Mutating a nanobody against an LprI family lysozyme inhibitor

The target is a lysozyme inhibitor LprI family protein from Paraburkholderia.

Target sequence: MREHETNYRNVCTLLAVTVCASGKTRYSGPFDYHDFKPSAAYFHGRSPAEVAHLCPTAEHASTEDLEECELREFERATATLKRKITELTAKIRKNDETDAKPEDEPVALPSFLEAQAAWVQYRDNYCYSAAYYMGEGSEKYIRFFICMSSMTKARTKELGQFFD

Starting nanobody sequence, with each chain numbered sequentially as shown: QVQLQESGGGLVQAGGSLRLSCAASGNTELIYYMGWYRQAPGKEREFVAGIKGGSTRYADSVKGRFTISRDNAKNTVYLQMNSLKPEDTAVYYCAAELLWGGYPYWGQGTQVTVSS

A model of the two together, with the target as the first chain:
Amino acid sequence: MREHETNYRNVCTLLAVTVCASGKTRYSGPFDYHDFKPSAAYFHGRSPAEVAHLCPTAEHASTEDLEECELREFERATATLKRKITELTAKIRKNDETDAKPEDEPVALPSFLEAQAAWVQYRDNYCYSAAYYMGEGSEKYIRFFICMSSMTKARTKELGQFFD
Amino acid sequence: QVQLQESGGGLVQAGGSLRLSCAASGNTELIYYMGWYRQAPGKEREFVAGIKGGSTRYADSVKGRFTISRDNAKNTVYLQMNSLKPEDTAVYYCAAELLWGGYPYWGQGTQVTVSS
């Protein structure tokens, strides 16, 4: 669990023991996206109208503003995927329970759940790779959450194609 | 719509062992990942161990001493803690991530105190 909130103590003073790793920034090293606090916490104190203008336009946006805007998009994409998976899982379960299926035939739900688990792992690793490709670049988290949002939206669109 | 309940915490002497349990209820078939985290007084919550599809991961500070395991029939994850040290003293939290990712669901925590 890594904090998203960079506290300025990560840019440490040099001490007798140079423990703050001179040259390290909030973009250095590995991260766990689950450590990011909800974007609403970052935007606390700004009106919804201000955020709704800031994020699409990037007008006067800091790098941290843009990171949080992309996290916000990922949060929205995740909420949509959650609804889709919940609906689809219920539909598949209902179909698996019909009298038309022979008792000894495999049912669909276990394979669907395994596919979805594999997809989560695939998305996360691909987007971590895209982020780490930036090295210690300041666009690291922006790139990560763009990737996460894009892949999550695409997954939502593709789900249900074969379960109508 | 997952609820997590930790148990098994307590007071133990240094060098001793404890086993923590985290029982999941609700839509448990949707659980993708379960893990253990801990928070000592005045410190940030930190990762301890996680399990995802049979694969396990550990913080460096507990590697070789702690073991995470899962009993899918009981929807329960265990943390076996051996060779306990005073620095392992913390509230231990269970967390679960579901099949869409995003923010995990958290348990209420269980206290582990290791006396010297």

All the structures and changes in binding described here come from computation, and none has been measured.

The first step mutates the binder's tyrosine 32 to glutamate. This CDR1 tyrosine rests against Ala117 and Val120 on a target helix. The mutant ranks far lower than the starting design, which remains the incumbent, the best design so far. No reliable bound arrangement emerges for it, but a carboxylate is probably a poor substitute for an aromatic ring on this nonpolar patch.

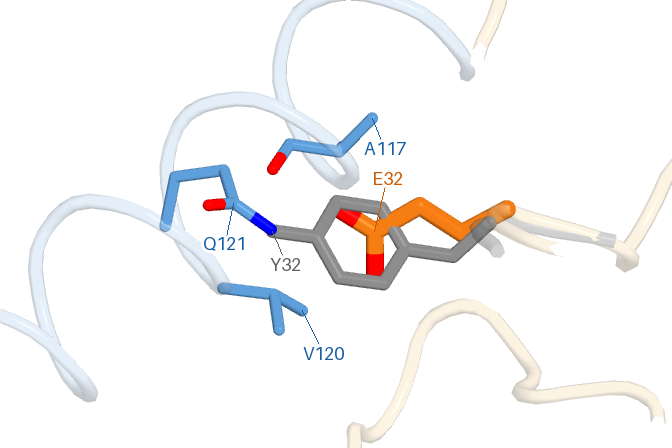
Tyrosine 32 to glutamate beside target Ala117, Val120 and Gln121, with the old side chain gray, the new one orange and target residues blue. Dashes in these pictures mark polar contacts in a single prediction; the text follows the consensus of the predictions, so the two can differ.

Next, in CDR3, comes glycine 101 to serine. The glycine only grazes target Tyr33, Thr78 and Arg123. Computed binding goes down. The serine hydrogen bonds to target Tyr33 and Arg123, and binder Glu29 gains contact with target Leu113. However, binder Gly102 loses its backbone hydrogen bond to target Tyr33, and binder Tyr103 loses its hold on target Lys37. The new bonds seem to cost more in loop fit than they return.

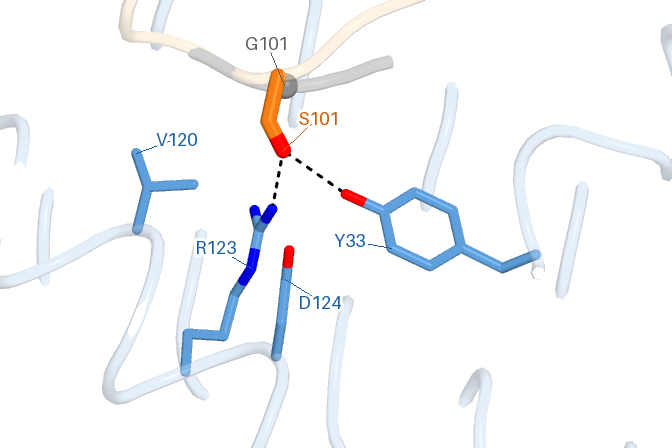
Glycine 101 to serine, with target Tyr33, Val120, Arg123 and Asp124.

The following step changes methionine 34 to valine, at a CDR1 position with no lasting contact with the target. The ranking hardly moves, and methionine stays. Valine does not engage the target either, and the loss of packing between binder Tyr103 and target Lys37 appears to matter little.

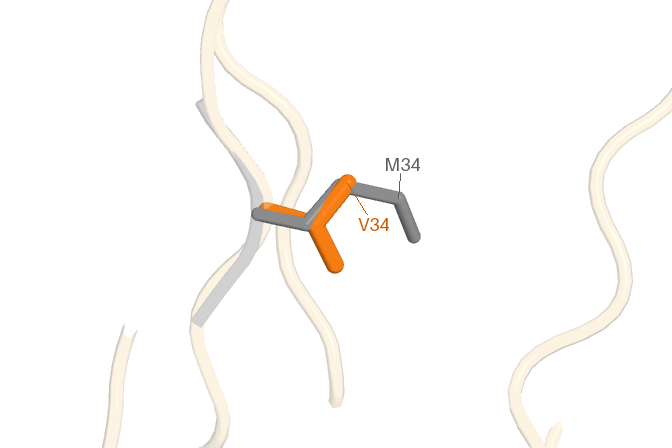
Methionine 34 to valine, with no target residue near enough to draw.

Back in CDR3, the mutation is leucine 99 to phenylalanine. The leucine nestles against target Leu113, Gln116 and Ala117, and its backbone hydrogen bonds to that glutamine. The mutant is expected to be a much weaker binder. Its placement on the target is uncertain; plausibly the broad, rigid ring cannot fit where leucine does, although both are hydrophobic.

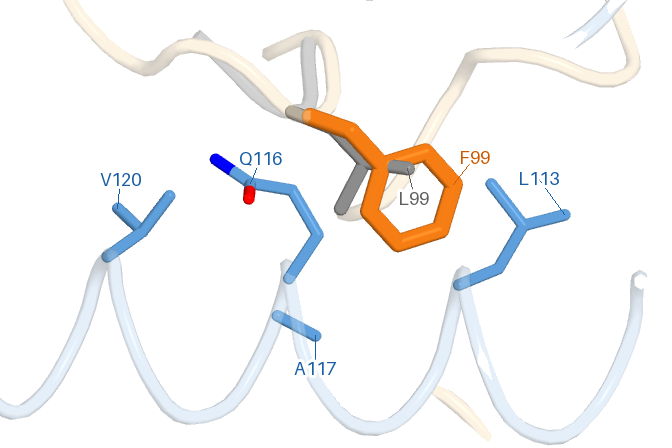
Leucine 99 to phenylalanine, with target Leu113, Gln116, Ala117 and Val120.

Another step takes the same helix-packing leucine 99 to arginine. This design ranks far below the incumbent. Again there is no dependable model of its contacts. A long, charged side chain probably suits this largely nonpolar site poorly, and the two results together suggest a need for a compact aliphatic group.

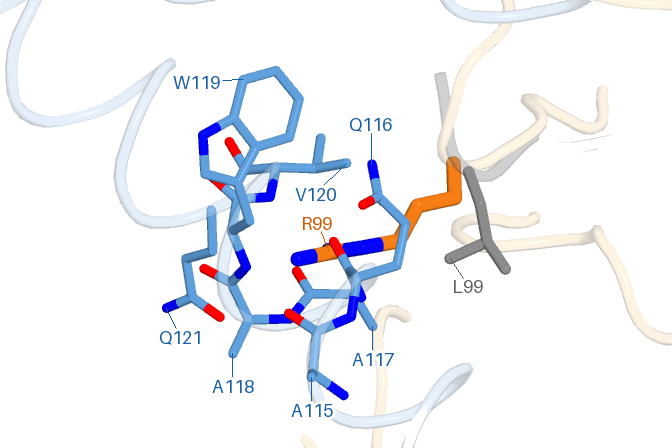
Leucine 99 to arginine, laid onto the incumbent's pose, with the target stretch from Ala115 to Gln121.

In CDR1, leucine 30 to isoleucine alters a residue that lightly brushes target Ile85, Thr89 and Leu113. Computed binding falls sharply. Isoleucine keeps no consistent contact with the target, though losing such light contacts hardly explains so large a drop. Branching nearer the backbone may disturb the shape of the loop.

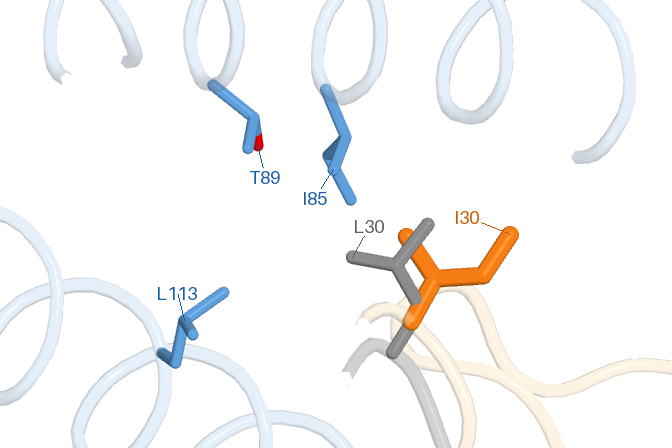
Leucine 30 to isoleucine, with target Ile85, Thr89 and Leu113.

Glycine 101 to asparagine revisits the CDR3 position that skims target Tyr33, Thr78 and Arg123. The result ranks far lower. The mutant cannot be placed on the target with confidence. Since serine hurts and the larger asparagine hurts more, this position probably lacks room for a side chain or needs glycine's backbone freedom.

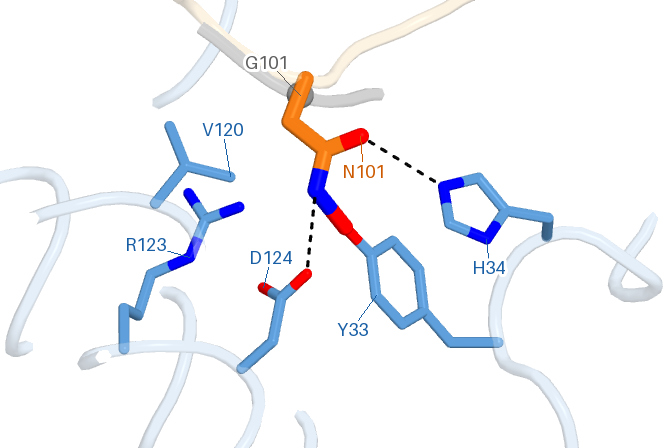
Glycine 101 to asparagine, with target Tyr33, His34, Val120, Arg123 and Asp124.

The next step mutates the binder's tyrosine 33 to arginine, in CDR1, where the tyrosine makes no sustained target contact. Computed binding goes up, and this design becomes the incumbent. The arginine just reaches target His34, while binder Lys52 gains a hydrogen bond to target Gln121. The benefit may therefore be partly indirect, through better placement of neighbouring side chains.

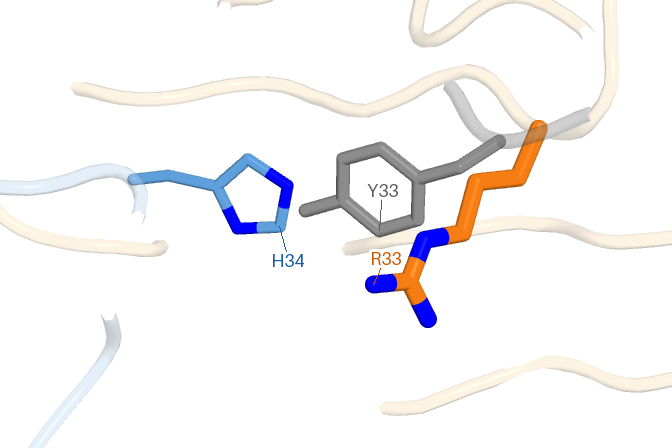
Tyrosine 33 to arginine, with target His34.

With binder Arg33 carried forward, glycine 102 to isoleucine follows in CDR3. The glycine's backbone now hydrogen bonds to target Tyr33 and His34. A much weaker binder is predicted. Isoleucine lies against target Tyr33 and Phe74, but those backbone bonds are gone, as is the one from binder Tyr103 to the backbone of target Lys37. The added bulk likely pushes the loop away from its polar partners.

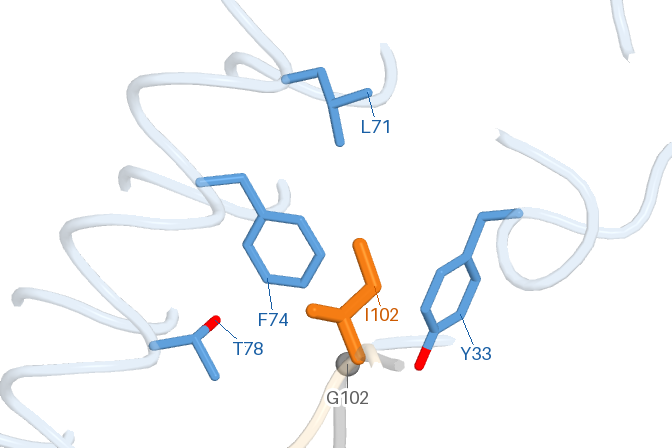
Glycine 102 to isoleucine, with target Tyr33, Leu71, Phe74 and Thr78.

In CDR2, lysine 52 to arginine replaces the residue that hydrogen bonds to target Gln121. The mutant ranks about level with the incumbent, so lysine is retained. Arginine gives up that bond and only grazes target Ala117. This suggests that the bond is dispensable, at least while the positive charge remains, and is unlikely to explain the earlier gain alone.

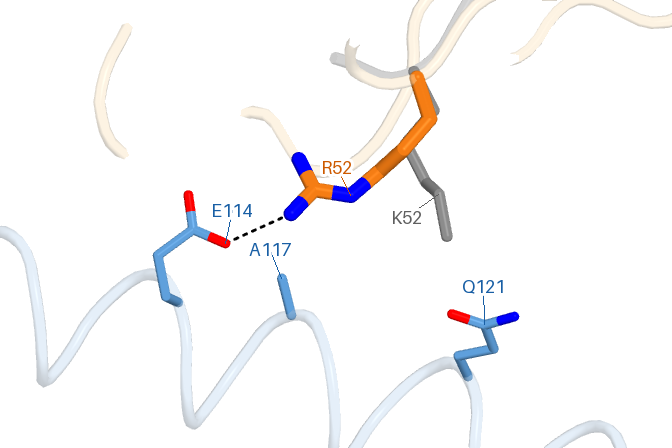
Lysine 52 to arginine, with target Glu114, Ala117 and Gln121.

The binder's methionine 34 to valine then recurs, now beside Arg33, with the methionine still not engaging the target. Computed binding is essentially unchanged, and the mutation is not kept. Valine also stays out of the interface, as expected of a position that usually faces the nanobody's core.

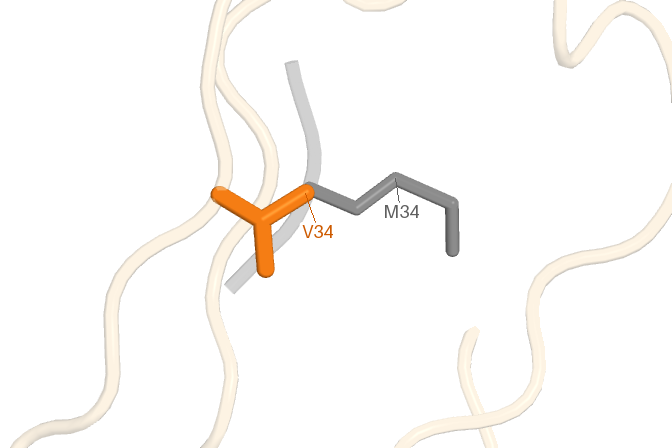
Methionine 34 to valine, with no target residue close enough to show.

Next is tyrosine 103 to histidine in CDR3. The tyrosine lies against target Lys37, Pro38 and Glu75, and hydrogen bonds to Glu75 and the Lys37 backbone. The two designs rank about the same, and the incumbent stands. Histidine loses the contacts with target Lys37 but preserves those with Pro38 and Glu75, including the hydrogen bond. A smaller ring that can donate a hydrogen bond apparently suffices.

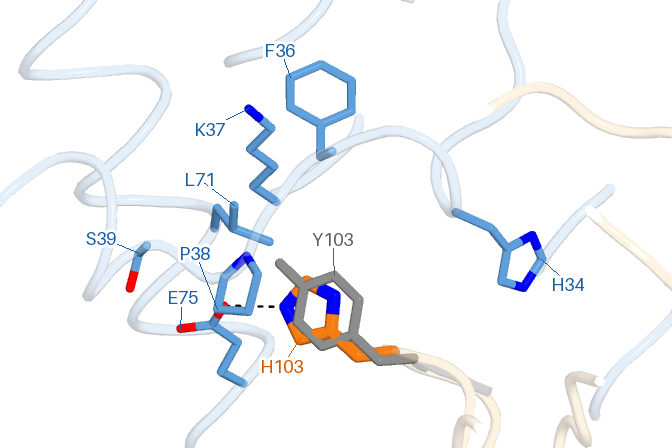
Tyrosine 103 to histidine, with target residues including Lys37, Pro38 and Glu75.

One position along CDR3, proline 104 to leucine changes a residue in faint contact with target His34. The mutant ranks higher and takes over as incumbent. Leucine packs against the histidine, and binder Arg33 now hydrogen bonds to it as well. The longer nonpolar side chain probably covers the ring better, and removing proline's backbone constraint may also help.

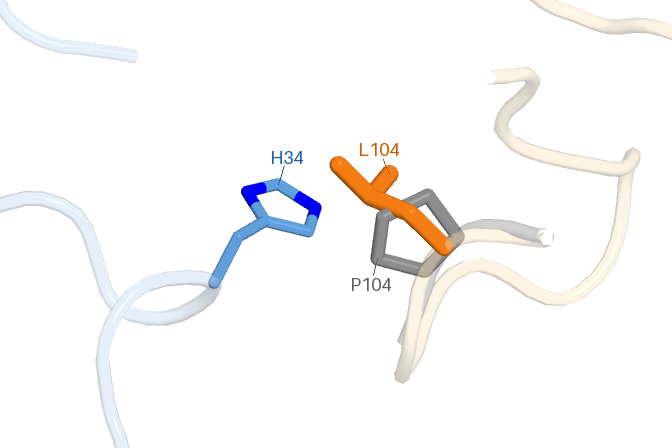
Proline 104 to leucine, with target His34.

On the binder carrying Arg33 and Leu104, the next step mutates tyrosine 32 to lysine. The CDR1 tyrosine still covers target Ala117 and Val120. Computed binding drops steeply. Lysine touches the same two residues, while binder Glu97 loses its packing against target His34. With both charges faring badly here, the likely requirement is a broad, uncharged surface that a flexible charged chain cannot supply.

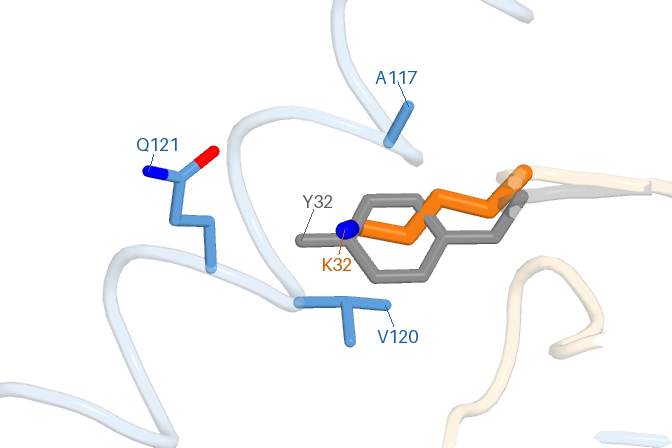
Tyrosine 32 to lysine, with target Ala117, Val120 and Gln121.

Also in CDR1, glutamate 29 to isoleucine replaces a residue that forms a salt bridge with target Arg93 and leans on target Leu113. The mutant is expected to be a weaker binder. Isoleucine settles against target Thr89 instead, a contact that apparently does not repay the lost charge pair.

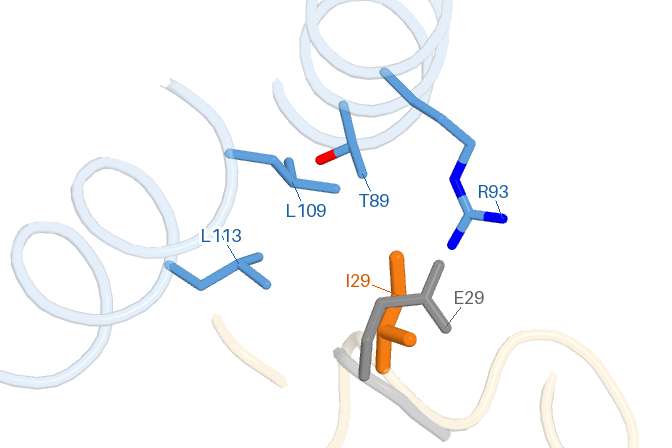
Glutamate 29 to isoleucine, with target Thr89, Arg93, Leu109 and Leu113.

The best design overall carries tyrosine 33 to arginine and proline 104 to leucine. It ranks far higher than the starting nanobody, and its interface is predicted with confidence.

Final sequence: QVQLQESGGGLVQAGGSLRLSCAASGNTELIYRMGWYRQAPGKEREFVAGIKGGSTRYADSVKGRFTISRDNAKNTVYLQMNSLKPEDTAVYYCAAELLWGGYLYWGQGTQVTVSS

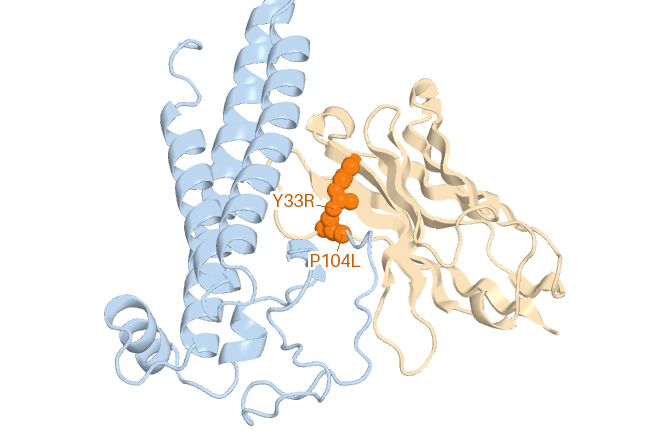
The final complex, with the target pale blue, the binder pale orange and the mutated Arg33 and Leu104 side chains as orange spheres.

Against this target, the predictions favor closely fitted packing on the helix running from target Leu113 to Val120, supplied by a leucine at binder position 99 and an aromatic tyrosine at 32. Nearby, they favor leucine at binder position 30 and an acidic residue at 29 to pair with target Arg93. The predicted gains centre on target His34, which takes a hydrogen bond from binder Arg33 and nonpolar cover from binder Leu104.

At binder position 103, either tyrosine or histidine serves to meet target Pro38 and Glu75, and the conservative mutations tried at binder positions 34 and 52 make little difference. In the model, binder Trp100 covers target Thr78, Leu81, Lys82 and Ile85, and binder Glu97 hydrogen bonds to target Tyr33 and His34 despite lying near the like charge of Asp124, but no step tests either position. The predictions disfavor charge at binder position 32, larger residues at 99, isoleucine at 29 or 30, and side chains in place of Gly101 or Gly102, even when those side chains make new contacts of their own.